# Designing a minibinder against the RelE toxin

The target is RelE from Actinomycetes, the mRNA-degrading endonuclease of the RelBE toxin-antitoxin system.

Target sequence: MSYRVELAPRARREITRLPNRVVPAVVEFLDVIAENPFRVSKALHPPLDHLRSARRGAYRILFEVDDEEKVVVVARVDHRADVYRP

The binding site spans arginine-rich strands, a loop bearing leucines and prolines, and a short helix and tail at the C-terminus. The binder is a helical protein of 91 residues that meets this site with its second and third helices.

Starting design: GFRRYRRVVARARRLFDANPNVTYEEVIDLLKEFERVAEELEREGGEEAEDEEEEIVSFILVIDYYFQQGGPDAVREYVREMIEELRRAAR

The two are predicted to dock like this:
Amino acid sequence: MSYRVELAPRARREITRLPNRVVPAVVEFLDVIAENPFRVSKALHPPLDHLRSARRGAYRILFEVDDEEKVVVVARVDHRADVYRP
Amino acid sequence: GFRRYRRVVARARRLFDANPNVTYEEVIDLLKEFERVAEELEREGGEEAEDEEEEIVSFILVIDYYFQQGGPDAVREYVREMIEELRRAAR
Repeated sequence: MSYRVELAPRARREITRLPNRVVPAVVEFLDVIAENPFRVSKALHPPLDHLRSARRGAYRILFEVDDEEKVVVVARVDHRADVYRP
Repeated sequence: GFRRYRRVVARARRLFDANPNVTYEEVIDLLKEFERVAEELEREGGEEAEDEEEEIVSFILVIDYYFQQGGPDAVREYVREMIEELRRAAR
């Protein structure tokens, strides 16, 4: 049984800023995460150990898993070159 | 183990030890530098390199977390505490 994907406000904004050519690949990767979020990701270190990180090419998806509600809450959609804004 | 991880931690220490007024831009440049090291480990491949990459990625993301919360001063405090923990573990 797959998880439902929700986008936190920051992640939603980050996705809308992606180049149009990249959006389908990111969306497809979110589907992969939703099928088994624990298989394709690793937990971060404290204090971020409630978050998991999964990577596809130049993009990193940060998310939480609500296992009771079967929801993946996407917190960030980061592009390596642009994540650390001046 | 984890020679590249120890190097990025030492690099972060040197930045903050050398400069009492580290700028926003200097932290951004540090994080970009660390991302390049993570990319090198990804290209290298293998379980050991992947494990080391994950440590570096986690370090990057925690630095960025503190950076967003309290700028370079918050990062300084985190790096200081982390280095103290590593010194204790090495004894």

All structures here are computed, and every effect on binding comes from a calculation rather than an experiment. Each design changes the incumbent, the best design so far, and is compared with it.

## Design 1: E to M at position 39, L to Y at position 61

Binder E39, in helix 2, forms a salt bridge with target R80, while L61, in helix 3, rests against target L44 and L62. Together the changes are predicted to improve binding, and this becomes the incumbent.

M39 still lies against R80, without the charge pairing. Y61 touches L62 and hydrogen-bonds to target D78. Tyrosine plausibly suits a spot that is partly nonpolar and partly polar, but this design cannot separate the two contributions.

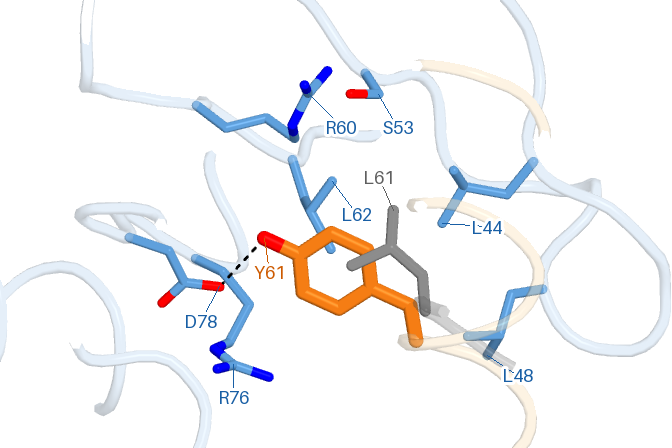
L to Y at position 61 near target L44, L62 and D78, with the old side chain gray, the new one orange and target residues blue. Dashes in these pictures mark polar contacts in a single prediction; a bond that most other predictions lack is treated as absent in the text.

## Design 2: D to Q at position 64

In the incumbent, D64 of helix 3 only grazes target R76 and Y84. The calculation favors glutamine, which is carried forward.

Q64 hydrogen-bonds to R76 and lies against Y84. An amide can both donate and accept hydrogen bonds, and it may be easier than a carboxylate to shield from water beside an aromatic ring.

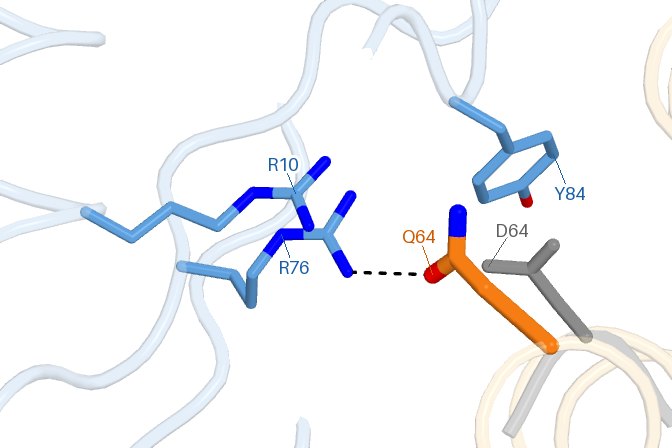
D to Q at position 64, with target R10, R76 and Y84.

## Design 3: E to Q at position 42

Binder E42, in helix 2, makes salt bridges with target R55 and R80. Predicted binding is essentially unchanged, so the incumbent stays.

Q42 touches R55 and hydrogen-bonds to it. A neutral polar partner appears to serve about as well as a charged one here.

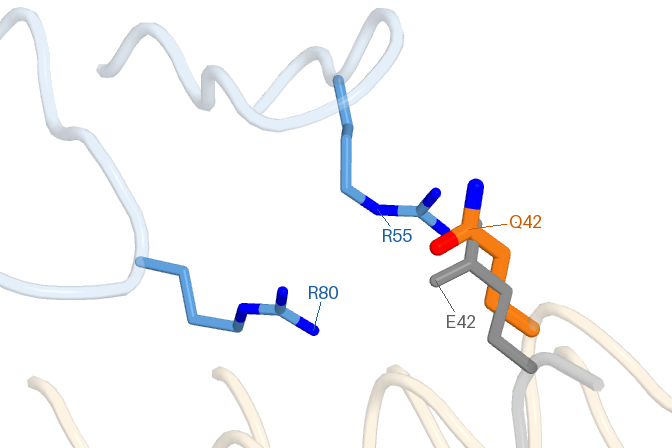
E to Q at position 42, with target R55 and R80.

## Design 4: Q to N at position 64

Binder Q64 hydrogen-bonds to target R76 and contacts Y84. The calculation is indifferent to the shorter side chain, and glutamine is retained.

N64 stays against Y84 and bonds to its backbone instead of to R76. This suggests that the neutral amide matters more than its particular partner.

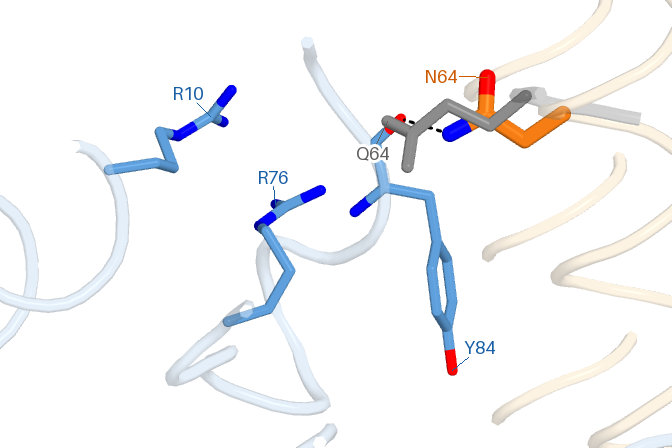
Q to N at position 64, with target R10, R76 and Y84.

## Design 5: Y to R at position 61

In the incumbent's model, Y61 touches target L44, R60, L62, D78 and Y84, with a hydrogen bond to D78. Arginine is strongly disfavored by the calculation and is dropped.

R61 keeps the L62 contact and forms a salt bridge with D78, but it brings positive charge close to target R76. The ion pair apparently cannot make up for that repulsion and the loss of the ring's broad contact.

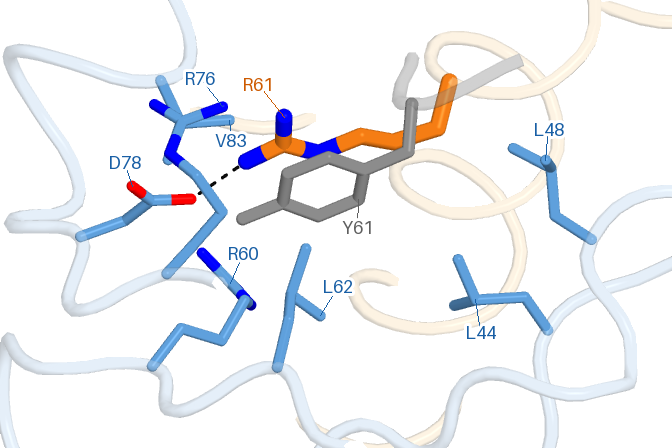
Y to R at position 61, with target L62, R76 and D78 among its neighbors.

## Design 6: Y to Q at position 65

Binder Y65, in helix 3, covers P47 and L48 of the target loop. This change is predicted to impair binding, so tyrosine stays.

Q65 only brushes L48. Binder Y66 also loses contact with P47, and Y61 with L44. Proline and leucine offer nonpolar surface, which a ring probably covers better than a flexible amide.

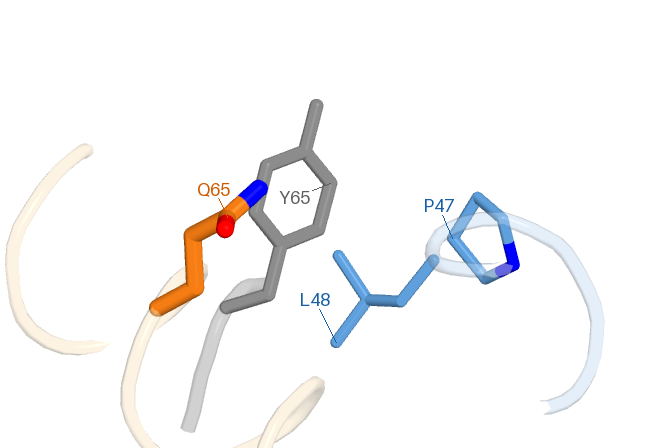
Y to Q at position 65, with target P47 and L48.

## Design 7: Y to M at position 61

Methionine replaces the binder tyrosine that spans target L44, L62 and Y84 and bonds to D78. Predicted binding is greatly impaired, and the incumbent stands.

The variant cannot be placed reliably, so its contacts are unknown. Methionine lacks both ring and hydroxyl, suggesting that nonpolar character alone does not match tyrosine here.

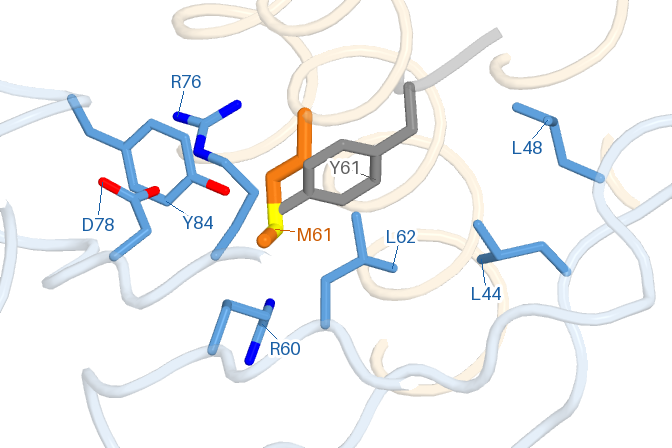
Y to M at position 61, with target L44, L62, D78 and Y84.

## Design 8: V to Q at position 57

Binder V57, in helix 3, sits against target R60. The calculation strongly disfavors glutamine, and valine remains.

No dependable binding arrangement emerges to explain this. One possibility is that a compact nonpolar residue fits against the arginine's hydrocarbon stem where a longer, polar one does not.

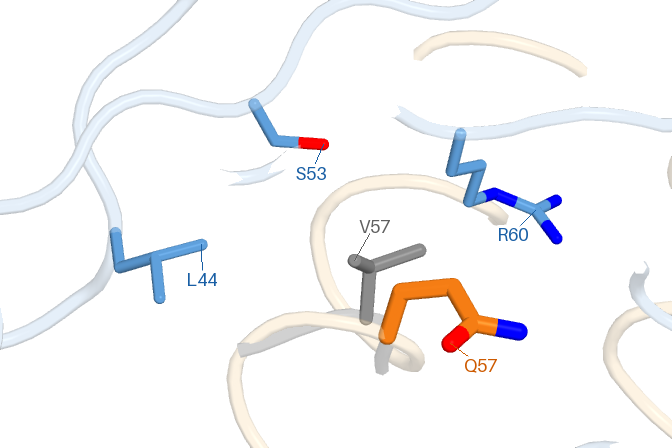
V to Q at position 57, with target L44, S53 and R60.

## Design 9: E to D at position 35, E to L at position 55

Binder E35, in helix 2, forms salt bridges with target R60 and R80 and hydrogen-bonds to Y84. E55, in helix 3, touches and hydrogen-bonds to target H45. The pair leaves predicted binding about level and is not kept.

D35 retains the R60 bridge and the Y84 bond, while L55 leans on H45 without bonding. Both positions seem to have some latitude, although opposing effects could be cancelling.

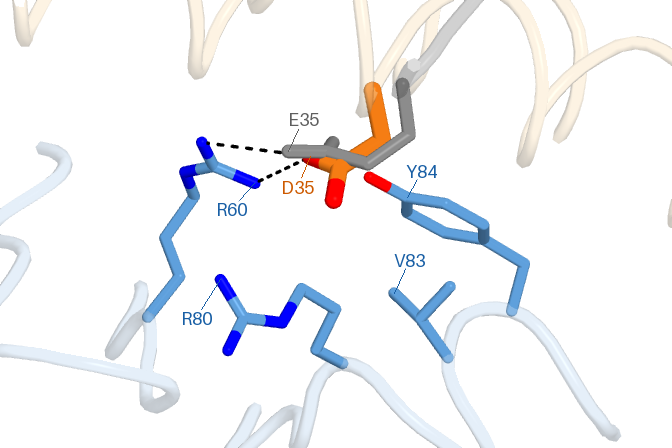
E to D at position 35, with target R60, R80 and Y84.

## Design 10: Y to N at position 61

Asparagine takes the place of binder Y61, whose ring meets target L44 and L62 and whose hydroxyl bonds to D78. The change is predicted to impair binding severely and is discarded.

The modelled complex is too uncertain to read. Asparagine can hydrogen-bond, but it is probably too short and polar to cover the leucines while reaching D78.

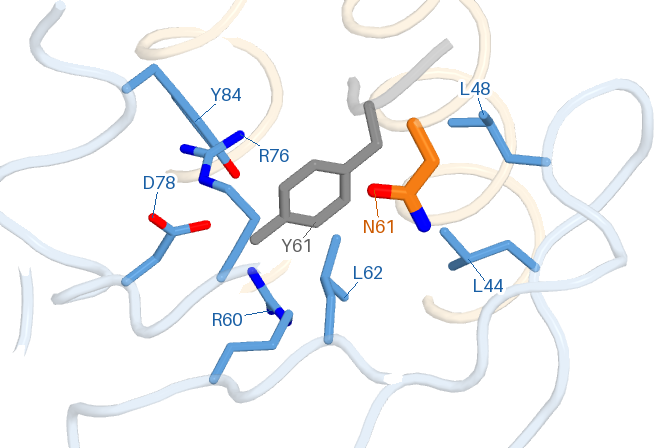
Y to N at position 61, laid onto the incumbent's pose near target L44, L62 and D78.

## Design 11: Y to E at position 61

Glutamate is tried in place of binder Y61, which lies among target L44, R60, L62, D78 and Y84. It is heavily disfavored by the calculation, so tyrosine stays.

E61 touches both leucines and forms a salt bridge with R60, but loses the D78 bond and the Y84 contact. As with arginine, an ion pair seems a poor substitute for the ring and hydroxyl.

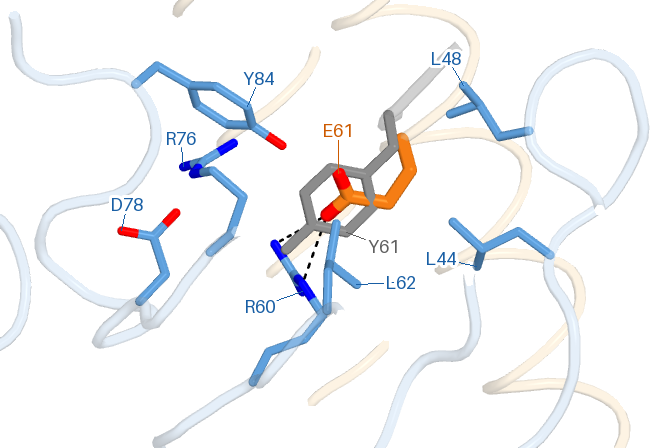
Y to E at position 61, with target L44, R60, L62 and D78.

## Design 12: E to K at position 54, S to P at position 58

In helix 3, E54 makes a salt bridge with target K42, and S58 touches target H45 and hydrogen-bonds to its backbone. The combination is predicted to impair binding greatly and is set aside.

The binder finds no reliable position. Lysine could repel K42, while proline removes the hydroxyl and tends to disrupt helices. Either or both could be responsible.

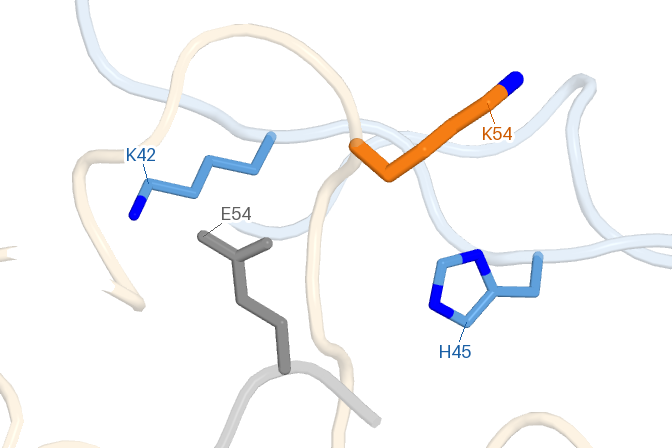
E to K at position 54, laid onto the incumbent's pose near target K42 and H45.

## Design 13: M to L at position 39

Binder M39 lies along target R80. The calculation finds little difference with leucine, and methionine is retained.

L39 makes the same contact, so either nonpolar side chain seems adequate beside this arginine.

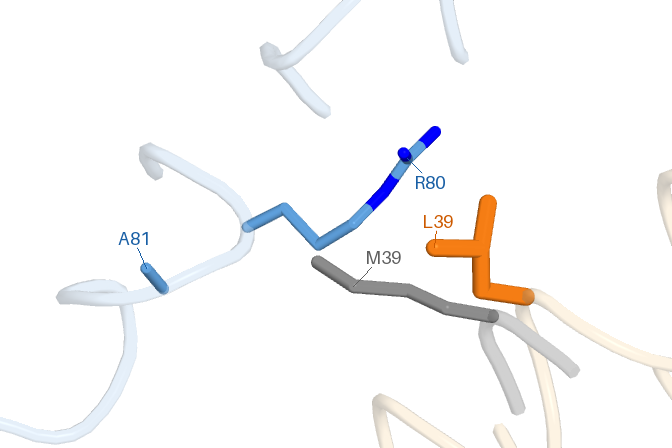
M to L at position 39, with target R80 and A81.

## Design 14: L to F at position 31

Binder L31, in helix 2, touches target Y84. Phenylalanine is predicted to improve binding, making this the new incumbent.

F31 contacts Y84, R85 and P86. Binder V27 and I28 now reach P86, and A38 meets Y84, although E35 loses its R60 bridge and R80 contact. The larger ring likely helps the target's tail settle along helix 2.

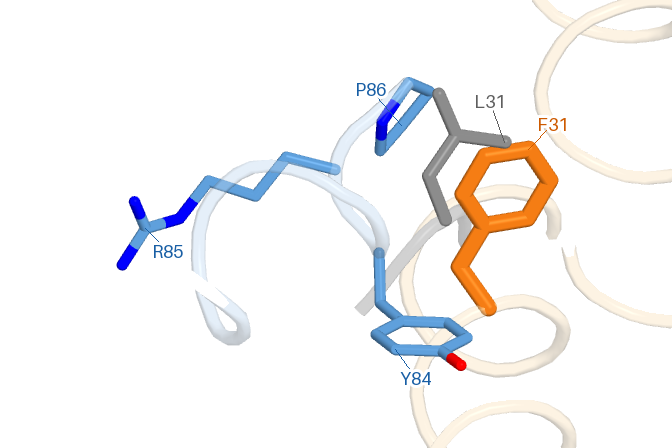
L to F at position 31, with target Y84, R85 and P86.

## Design 15: A to E at position 38, S to P at position 58

Binder A38, in helix 2, touches target Y84. S58 contacts target L44 and hydrogen-bonds to both the side chain and backbone of H45. The calculation strongly disfavors the pair, and neither change is kept.

There is no trustworthy structure to inspect. Proline is shared with design 12, which makes it a suspect, but it is never tested alone, and glutamate might crowd Y84.

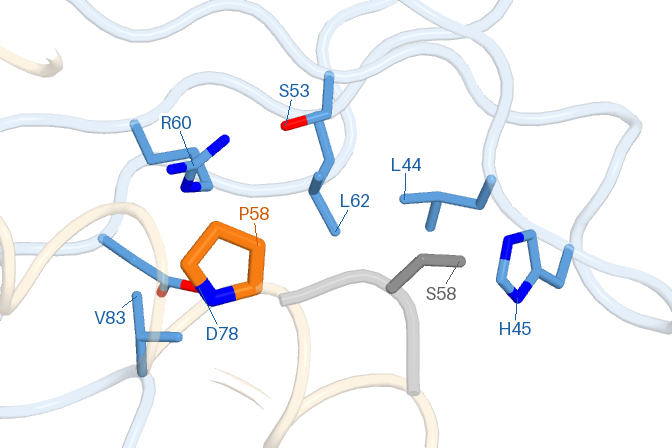
S to P at position 58, laid onto the incumbent's pose near target L44 and H45.

## Design 16: E to V at position 54, E to V at position 55

Binder E54 now touches target K42 and forms a salt bridge with R60, while E55 hydrogen-bonds to H45. Predicted binding stays about the same, as does the incumbent.

V54 rests against K42 and V55 against H45. The binder shifts: V27 and I28 leave target P86, while E35 regains its R60 bridge. These two glutamates appear dispensable, perhaps because other contacts compensate.

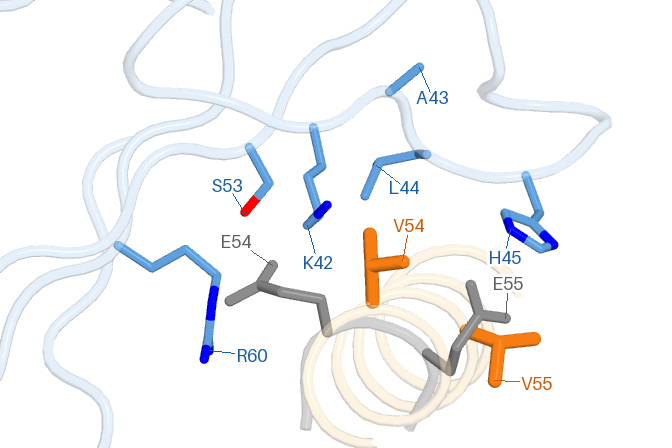
E to V at positions 54 and 55, with target K42, H45 and R60.

## Design 17: E to V at position 35

In the incumbent, binder E35 touches only target Y84. Valine is predicted to impair binding greatly and is not adopted.

V35 contacts V83 and Y84, but binder V27 and I28 lose P86, and F31 loses R85. Design 16 loses those contacts too without a predicted penalty, so they do not explain the result. Since aspartate is tolerated in design 9, an acidic residue may suit the nearby arginines.

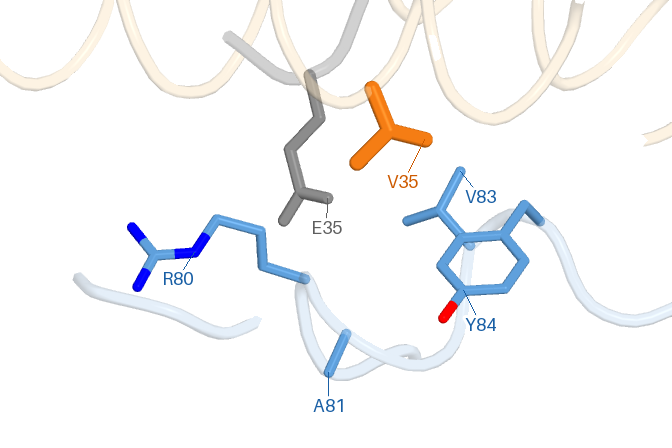
E to V at position 35, with target R80, V83 and Y84.

## The final design

Design 14 is the best overall. It carries L to F at position 31, E to M at position 39, L to Y at position 61 and D to Q at position 64. The calculation strongly favors it over the start and models its interface with confidence.

Final sequence: GFRRYRRVVARARRLFDANPNVTYEEVIDLFKEFERVAMELEREGGEEAEDEEEEIVSFIYVIQYYFQQGGPDAVREYVREMIEELRRAAR

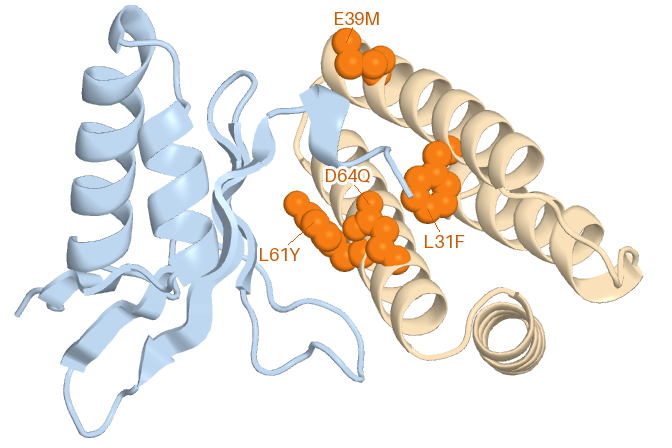
The final complex, with the target pale blue, the binder pale orange and side chains that differ from the start as orange spheres.

## What this target wants from a binder

The predictions favor aromatic side chains at three binder positions. Tyrosine at 61 covers target L44 and L62 while bonding to D78, tyrosine at 65 covers P47 and L48, and phenylalanine at 31 gathers the tail from Y84 to P86.

Around these, they favor a neutral amide at 64, where the final glutamine bonds to the backbone of target V83 and R85. They also support keeping compact valine at 57 against R60, an acidic residue at 35 and, less certainly, serine at 58 beside H45. Positions 39, 42, 54 and 55 tolerate uncharged residues.

The calculation argues against arginine, glutamate, asparagine or methionine at 61, glutamine at 57 or 65, and valine at 35. Proline at 58 is suspect, though seen only alongside other changes. Despite the site's many arginines, the predictions reward well-fitted rings and hydrogen bonds more consistently than added salt bridges.